Q: What surface does this 94-residue minibinder cover on cyanobacterial ferrous iron transport protein A?

Target: MVSVALPPEQQDIDRPLSHCKPGDRVTITRLSSPYVASMATRLGLVEGCTVTCQAVVPSGPVVVRRGGMELAIGRAYAAEIMVKKTHSAMEALV

Starting binder: HMNPDEQKKLREEMLAEQKKLSKTFTKTFDEQMAKNKDEDKIQALDRYKIQFEGLQGDLLNTIKELEKDPGNEQLVKDAKAILQYMQEKIEKAQ

Predicted complex (target, then binder):
Amino acid sequence: MVSVALPPEQQDIDRPLSHCKPGDRVTITRLSSPYVASMATRLGLVEGCTVTCQAVVPSGPVVVRRGGMELAIGRAYAAEIMVKKTHSAMEALV
Amino acid sequence: HMNPDEQKKLREEMLAEQKKLSKTFTKTFDEQMAKNKDEDKIQALDRYKIQFEGLQGDLLNTIKELEKDPGNEQLVKDAKAILQYMQEKIEKAQ
């Protein structure tokens, strides 16, 4: 049941996107400032959106995948995008 | 904990990853500009600008760290070339 397995806030503490690891599937829970919210929305990254962390450059950008599109998020912006972990990459089967 | 050789290697790897990301985003941008209608081109340019701003911040931090060691002159030039390339793409598309 991908759509209603568990509320995300029951499983994980909010953390910055910049602290995720490659392979993490995360749901955006909060966009900390109006500027970051505007920037993220223009990239299609809104609260409730689920993305996969594809890569984390040490002290550099975070790459996420949303649908078929990869997006690089500068580290300063990624630090202001709060997320919670969701299902693993094996979402299709339980 | 890292010795100077390990720190230099890490920074080289960070720059290589940032260069790879720049090329990927520029390729995606070029493809969108070639195939899309005018309104979609405006959105593609906006996404590219947002991603450039984030990458620029991260690359400038990388350049600052590289400049601490005169032996990194070529790496500094490479990092600056990435930023110049993306900026020129934006200027031509505006």

A: Its first two helices cover the target's helical Met39, Arg42 and Leu43, the strand and loop stretch from Val57 to Val63, and Leu71 through Arg75. All structures and binding outcomes here are computed, not measured. Each round modifies the template, the best design so far.

Q: The binder's Glu17 touches target Val57, while Gln51 meets target Leu71 and hydrogen-bonds to Ala72's backbone. Should I prioritize glutamate 17 to glutamine with glutamine 51 to serine?

A: No, predicted binding falls sharply, and no reliable pose emerges. Serine may be too short for that hydrogen bond, though either replacement could be responsible.

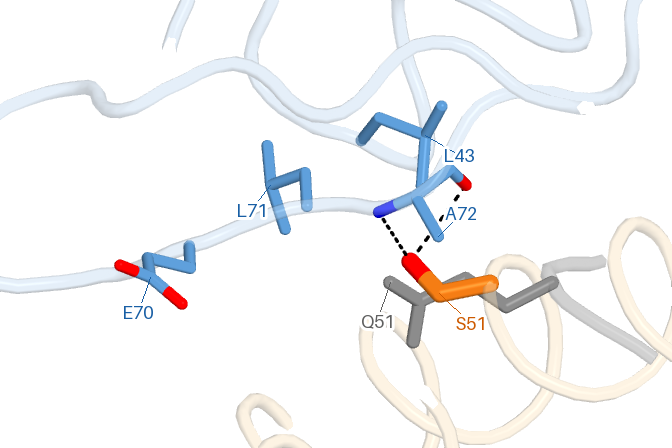
Glutamine 51 to serine near target Leu71 and Ala72, with the old side chain gray, the new orange and target residues blue. Throughout, dashed lines are the polar contacts of just the one model drawn; the text goes by what most predictions agree on, which may be fewer bonds.

Q: Which direction does binding move with glutamine 51 to tyrosine alone?

A: Steeply downward in the prediction, with the placement uncertain. A rigid ring probably cannot reproduce the amide's bond to the target backbone.

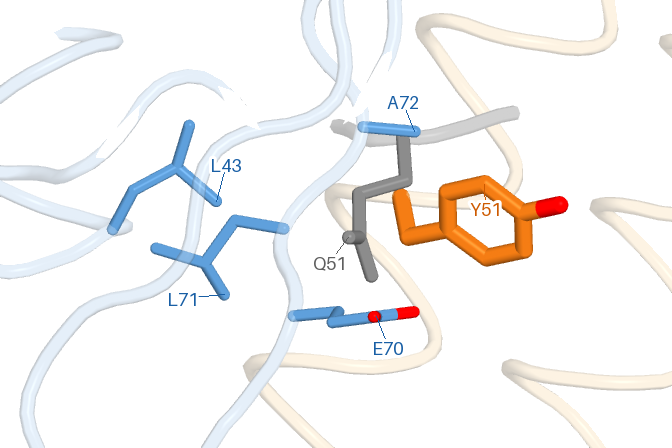
Glutamine 51 to tyrosine near target Leu71 and Ala72.

Q: Binder Leu21 rests on target Pro61 and Val63, and Phe25 on target Leu71 and Ala72. Does leucine 21 to glutamate with phenylalanine 25 to tyrosine lose affinity?

A: Yes, much of the predicted affinity, and any clear pose. Both add polarity against a nonpolar patch, a plausible cost.

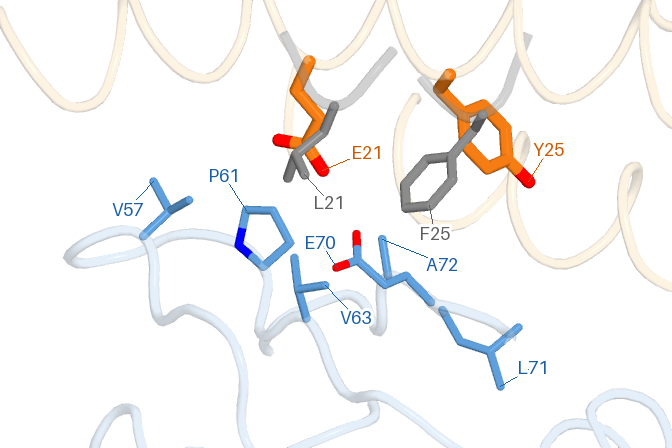
Leucine 21 to glutamate and phenylalanine 25 to tyrosine, overlaid on the earlier pose near target Pro61, Val63 and Leu71.

Q: Binder Met14 contacts target Val57 and Ser59, and Arg47 target Leu43. True or false: methionine 14 to leucine with arginine 47 to asparagine would outperform the template.

A: False, it is predicted to underperform badly, without docking convincingly. Both side chains shorten and may lose their reach.

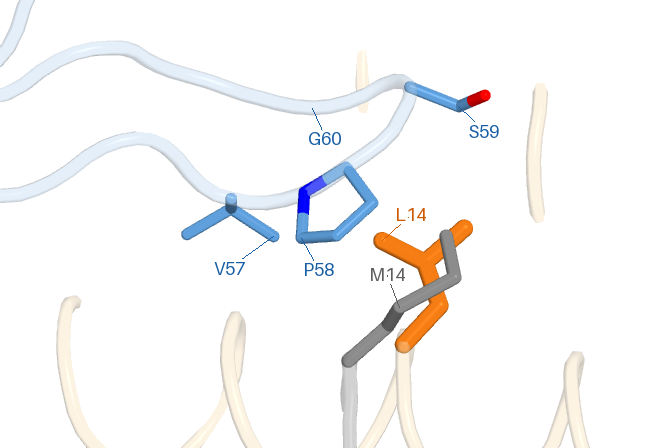
Methionine 14 to leucine near target Val57 and Ser59.

Q: Binder Leu10 touches target Pro58. Asp58 lies against target Gly60, Pro61, Gly74 and Arg75, hydrogen-bonding to Arg75's backbone. Would you keep leucine 10 to valine with aspartate 58 to glutamate?

A: Drop it; modelled binding suffers greatly and the pose is unresolved. Glutamate may overshoot the backbone, but valine's share is unknown.

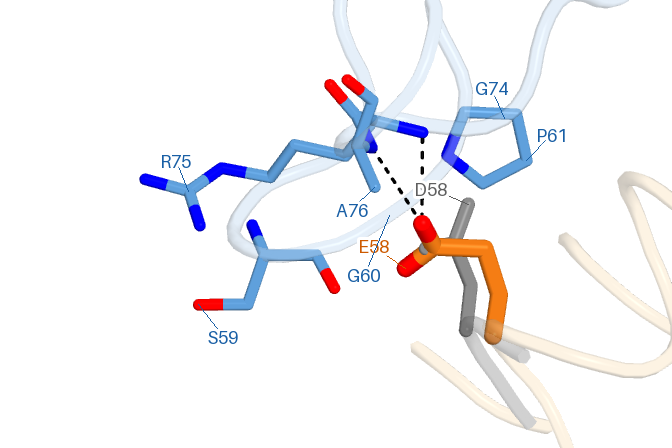
Aspartate 58 to glutamate near target Gly74 and Arg75.

Q: Does leucine 21 to methionine, at the contact with target Pro61 and Val63, leave binding intact?

A: No, it severely impairs predicted binding, leaving no trustworthy pose. Methionine is also hydrophobic, so the starting arrangement may depend on leucine's branched shape.

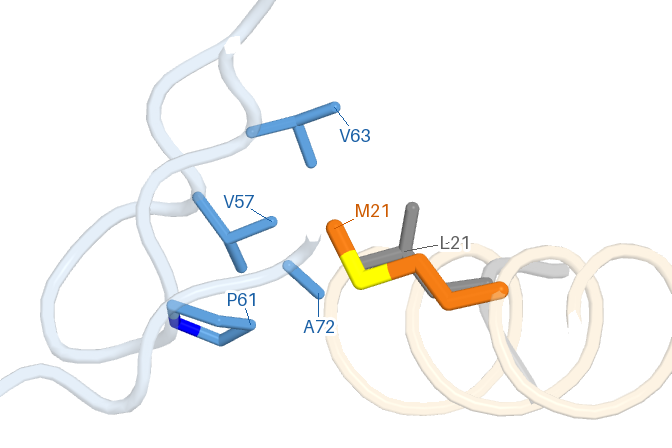
Leucine 21 to methionine near target Pro61 and Val63.

Q: Should I prioritize aspartate 58 to alanine, where the binder meets target Arg75?

A: No, computed binding plunges and the docking becomes doubtful. Alanine's side chain cannot accept the backbone hydrogen bond, which probably anchors this helix.

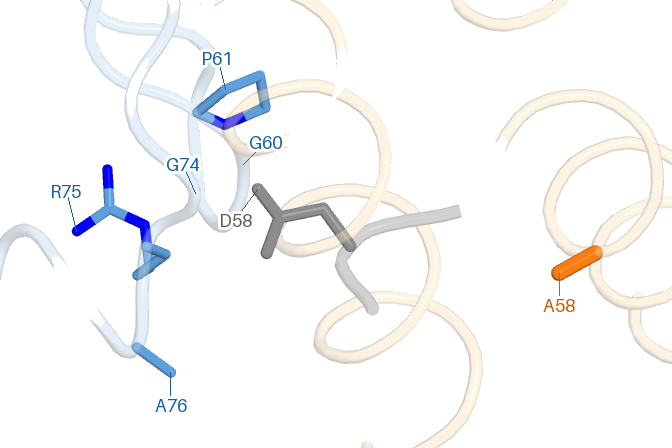
Aspartate 58 to alanine, overlaid on the earlier pose near target Gly74 and Arg75.

Q: Which way does binding move with phenylalanine 25 to histidine, beside target Leu71 and Ala72?

A: Far downward, as modelled. Histidine only grazes Ala72, and binder Gln51 loses its backbone bond. A polar ring seems ill suited to this greasy spot.

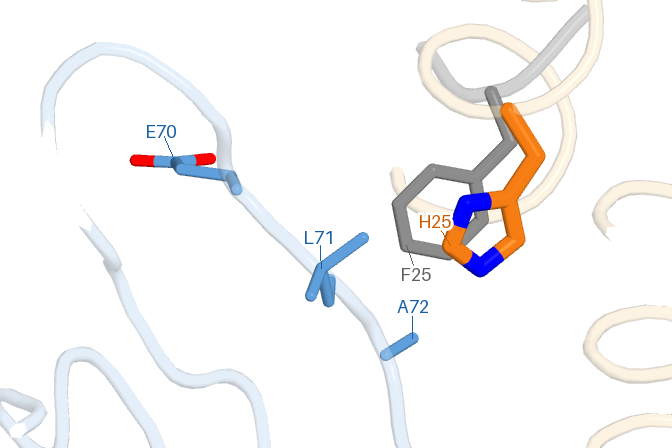
Phenylalanine 25 to histidine near target Leu71 and Ala72.

Q: Does glutamate 17 to lysine, by target Val57, with phenylalanine 25 to serine lose affinity?

A: Yes, predicted affinity drops. Lys17 retains the Val57 contact, while Ser25 just brushes target Ala72, which binder Leu21 now reaches. Lost nonpolar packing is a likely cause, though the replacements are not separated.

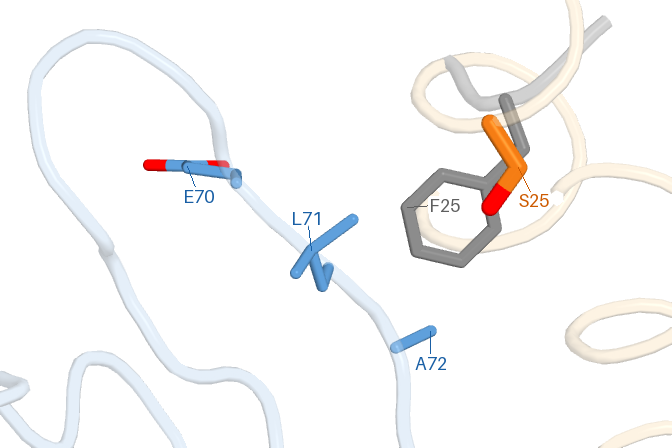
Phenylalanine 25 to serine near target Leu71 and Ala72.

Q: Binder Thr24 has no lasting target contact. True or false: threonine 24 to glutamate would outperform the template.

A: False, it is expected to underperform. Glutamate makes no stable contact either, so the contacts offer no explanation.

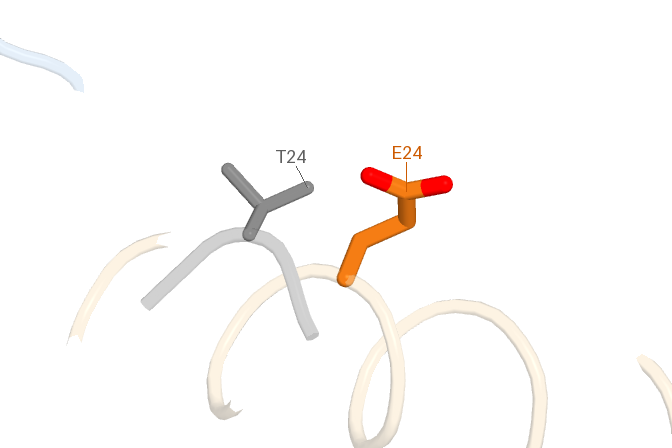
Threonine 24 to glutamate, with no target residue close enough to draw.

Q: Binder Gly54 skims target Gly74 and Tyr77. Keep or drop glycine 54 to leucine?

A: Drop it; predicted binding suffers heavily, with no settled pose. The helix probably sits too close to accommodate leucine.

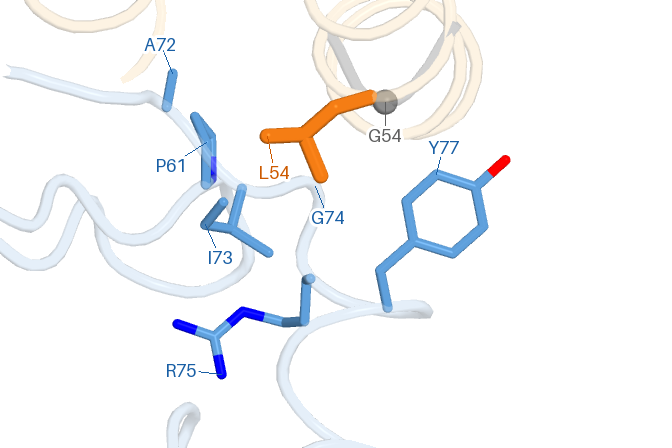
Glycine 54 to leucine, overlaid on the earlier pose near target Gly74 and Tyr77.

Q: Binder Phe25 covers target Leu71 and Ala72, and Lys89 has no regular partner. Does phenylalanine 25 to leucine with lysine 89 to arginine leave binding intact?

A: Yes, and predicted binding improves, making this the template. Leu25 contacts Ala72, while Arg89 finds no steady partner. Leucine may suit the spot by staying nonpolar, but neither replacement can be credited alone.

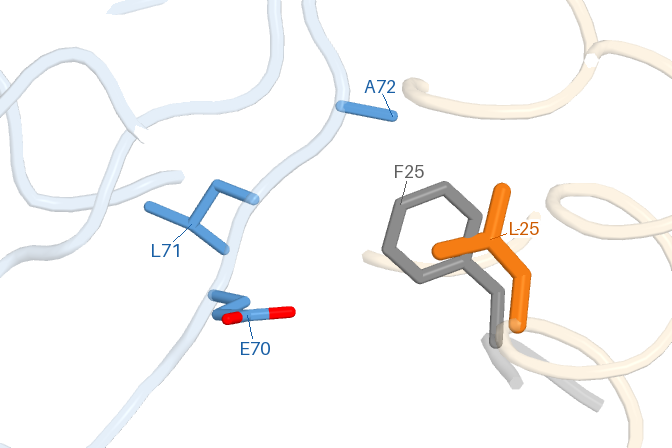
Phenylalanine 25 to leucine near target Leu71 and Ala72.

Q: Binder Leu21 now touches target Pro61, Val63 and Ala72, while Glu39 has no stable contact. Should I prioritize leucine 21 to tryptophan with glutamate 39 to lysine?

A: Yes, predicted binding rises, and both carry forward. Neither new residue holds the target, but the pose shifts. The binder's first helix loses contacts through Met14, Glu17 and Leu25. Its Leu55 gains target Ala72, Thr62 hydrogen-bonds to target Ser59, and Asp78 on the third helix meets target Val57. These new contacts may outweigh the losses.

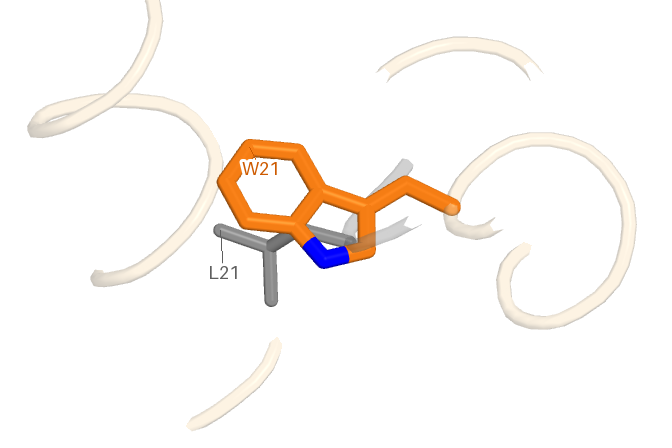
Leucine 21 to tryptophan, with the old binder overlaid on the new pose and no target residue nearby.

Q: Binder Arg47 lies on target Leu43 and Met69, and Asp58 still bonds to target Arg75. Where does binding go with arginine 47 to methionine and aspartate 58 to glycine?

A: Sharply downward in the model, with no dependable pose. Glycine removes the hydrogen-bonding side chain and may loosen the helix; methionine's effect is unclear.

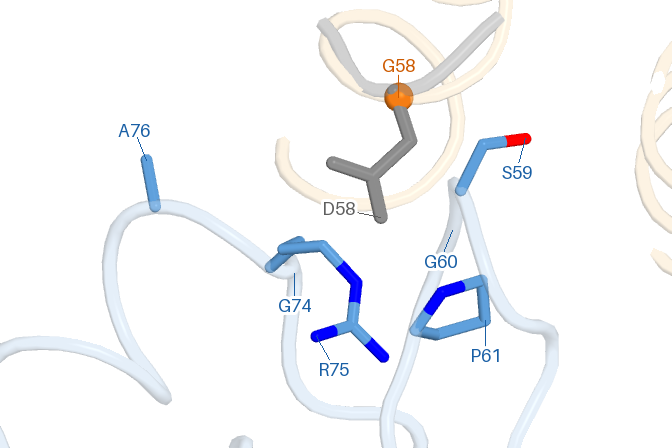
Aspartate 58 to glycine, overlaid on the earlier pose near target Gly74 and Arg75.

Q: Binder Ile50 nestles against target Met39, Arg42 and Leu43, and Gln51 bonds to target Ala72. Does isoleucine 50 to valine with glutamine 51 to asparagine lose affinity?

A: Yes, the predicted loss is large and the placement unclear. Each side chain loses a carbon, perhaps leaving both short of their partners.

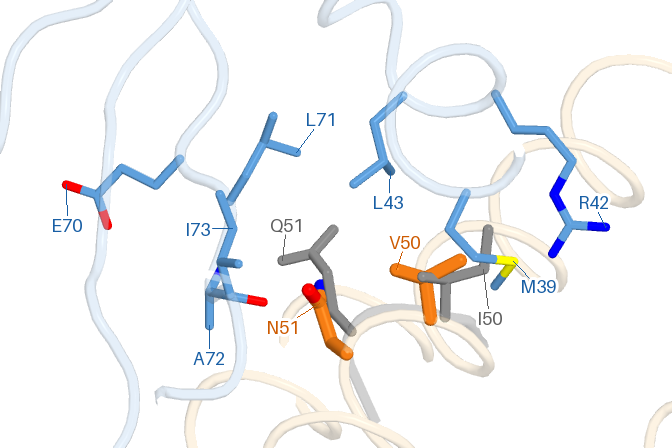
Isoleucine 50 to valine and glutamine 51 to asparagine near target Met39, Leu43 and Ala72.

Q: Binder Asp58 holds target Arg75's backbone, and Glu88 sits near the like-charged target Glu70. True or false: aspartate 58 to glutamine with glutamate 88 to aspartate would outperform the template.

A: False, it is predicted to fall far behind. Asp88 has no steady contact. In a shifted pose, Gln58 hydrogen-bonds to target Tyr35, Tyr77, Ala72 and Gly74, but binder Asp46 loses its salt bridge to target Arg42, and Arg47 and Ile50 lose packing. The new bonds apparently cannot compensate.

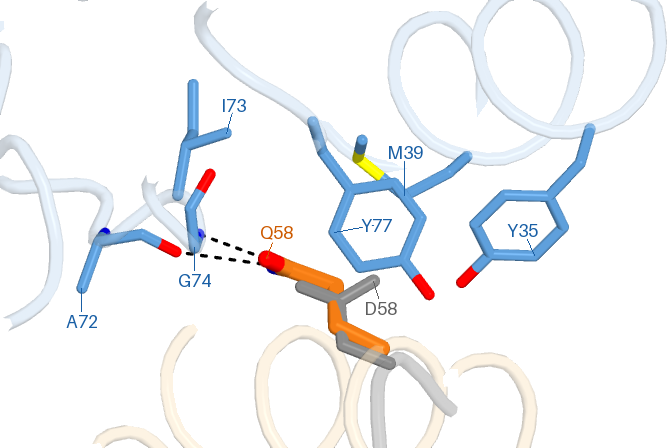
Aspartate 58 to glutamine near target Tyr35, Ala72, Gly74 and Tyr77, with the old binder overlaid on the new pose.

Q: Binder Trp21 has no persistent target contact. Keep or drop tryptophan 21 to leucine?

A: Keep it; predicted binding improves, giving a new template. Leu21 also stays off the target, so contacts do not explain the gain. Only Lys39 now separates this design from the template that first gained Leu25 and Arg89, which points to a benefit from that lysine.

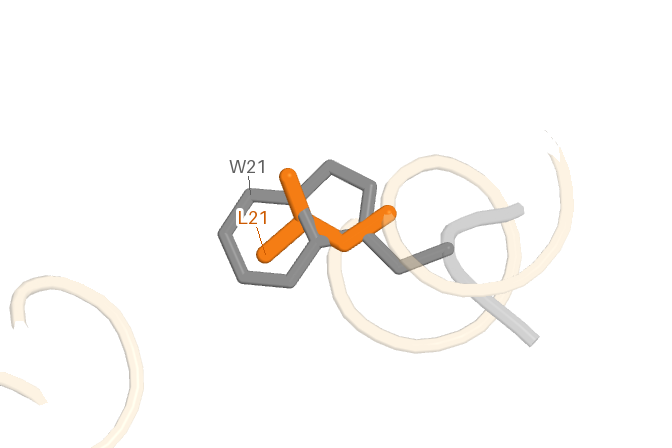
Tryptophan 21 to leucine, with no target residue close enough to draw.

Q: Binder Gln74 lightly brushes target Pro58. Does glutamine 74 to serine leave binding intact?

A: Yes, predicted binding is essentially untouched, and the template stays. Serine loses that contact, which presumably contributes little.

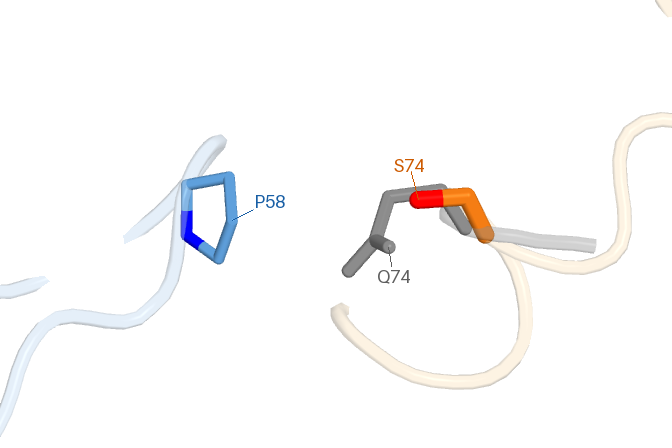
Glutamine 74 to serine near target Pro58.

Q: Binder Asp78 touches target Val57, Pro58 and Ser59, hydrogen-bonding to Ser59's side chain and backbone. Arg89 now forms a salt bridge with target Glu70. Should I prioritize aspartate 78 to isoleucine with arginine 89 to aspartate?

A: No, predicted binding falls steeply. In a different pose, Ile78 meets target Pro61, Val63 and Ala72, and Asp89 has no partner. Losing either set of polar interactions could be responsible.

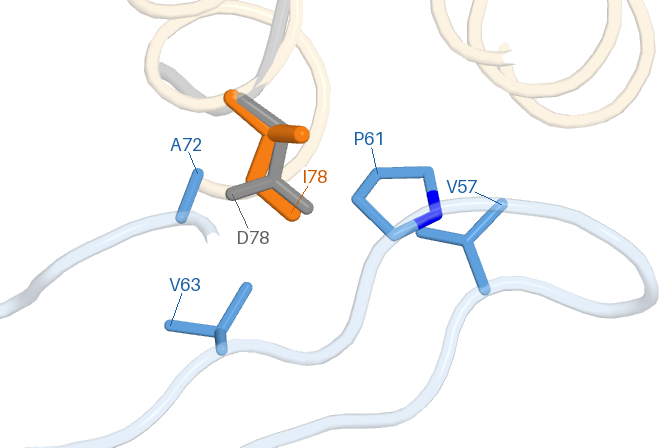
Aspartate 78 to isoleucine near target Pro61, Val63 and Ala72, with the old binder overlaid on the new pose.

Q: Which design is best overall?

A: The one carrying phenylalanine 25 to leucine, glutamate 39 to lysine and lysine 89 to arginine. It is predicted to bind far better than the start, through a confidently modelled interface on its second and third helices.

Final binder: HMNPDEQKKLREEMLAEQKKLSKTLTKTFDEQMAKNKDKDKIQALDRYKIQFEGLQGDLLNTIKELEKDPGNEQLVKDAKAILQYMQERIEKAQ

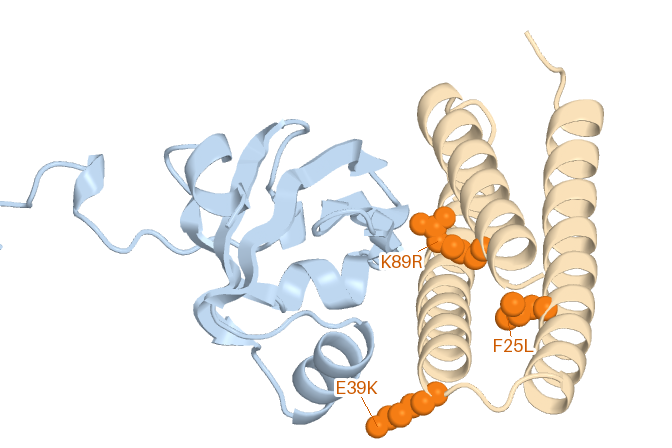
The final complex, with the target pale blue, the binder pale orange and side chains that differ from the start as orange spheres.

Q: What does this target want from a binder?

A: The predictions favor polar side chains that reach its backbone: binder Gln51 to target Ala72, Asp58 to Arg75, and Thr62 and Asp78 to Ser59. They pair binder Asp46 with target Arg42, and Arg89 with Glu70. Packing comes from binder Arg47 and Ile50 around target Leu43, and from Leu55, Ala81, Ile82 and Tyr85 across target Val57, Pro61, Val63 and Ala72, though several of these positions are never varied.

Away from the final interface, they favor binder Leu21, Lys39 and a nonpolar residue at 25. They disfavor bulk at Gly54, glutamate at 24, replacing Gln51 or Asp58 even with close relatives, and giving up Asp78 and Arg89 together.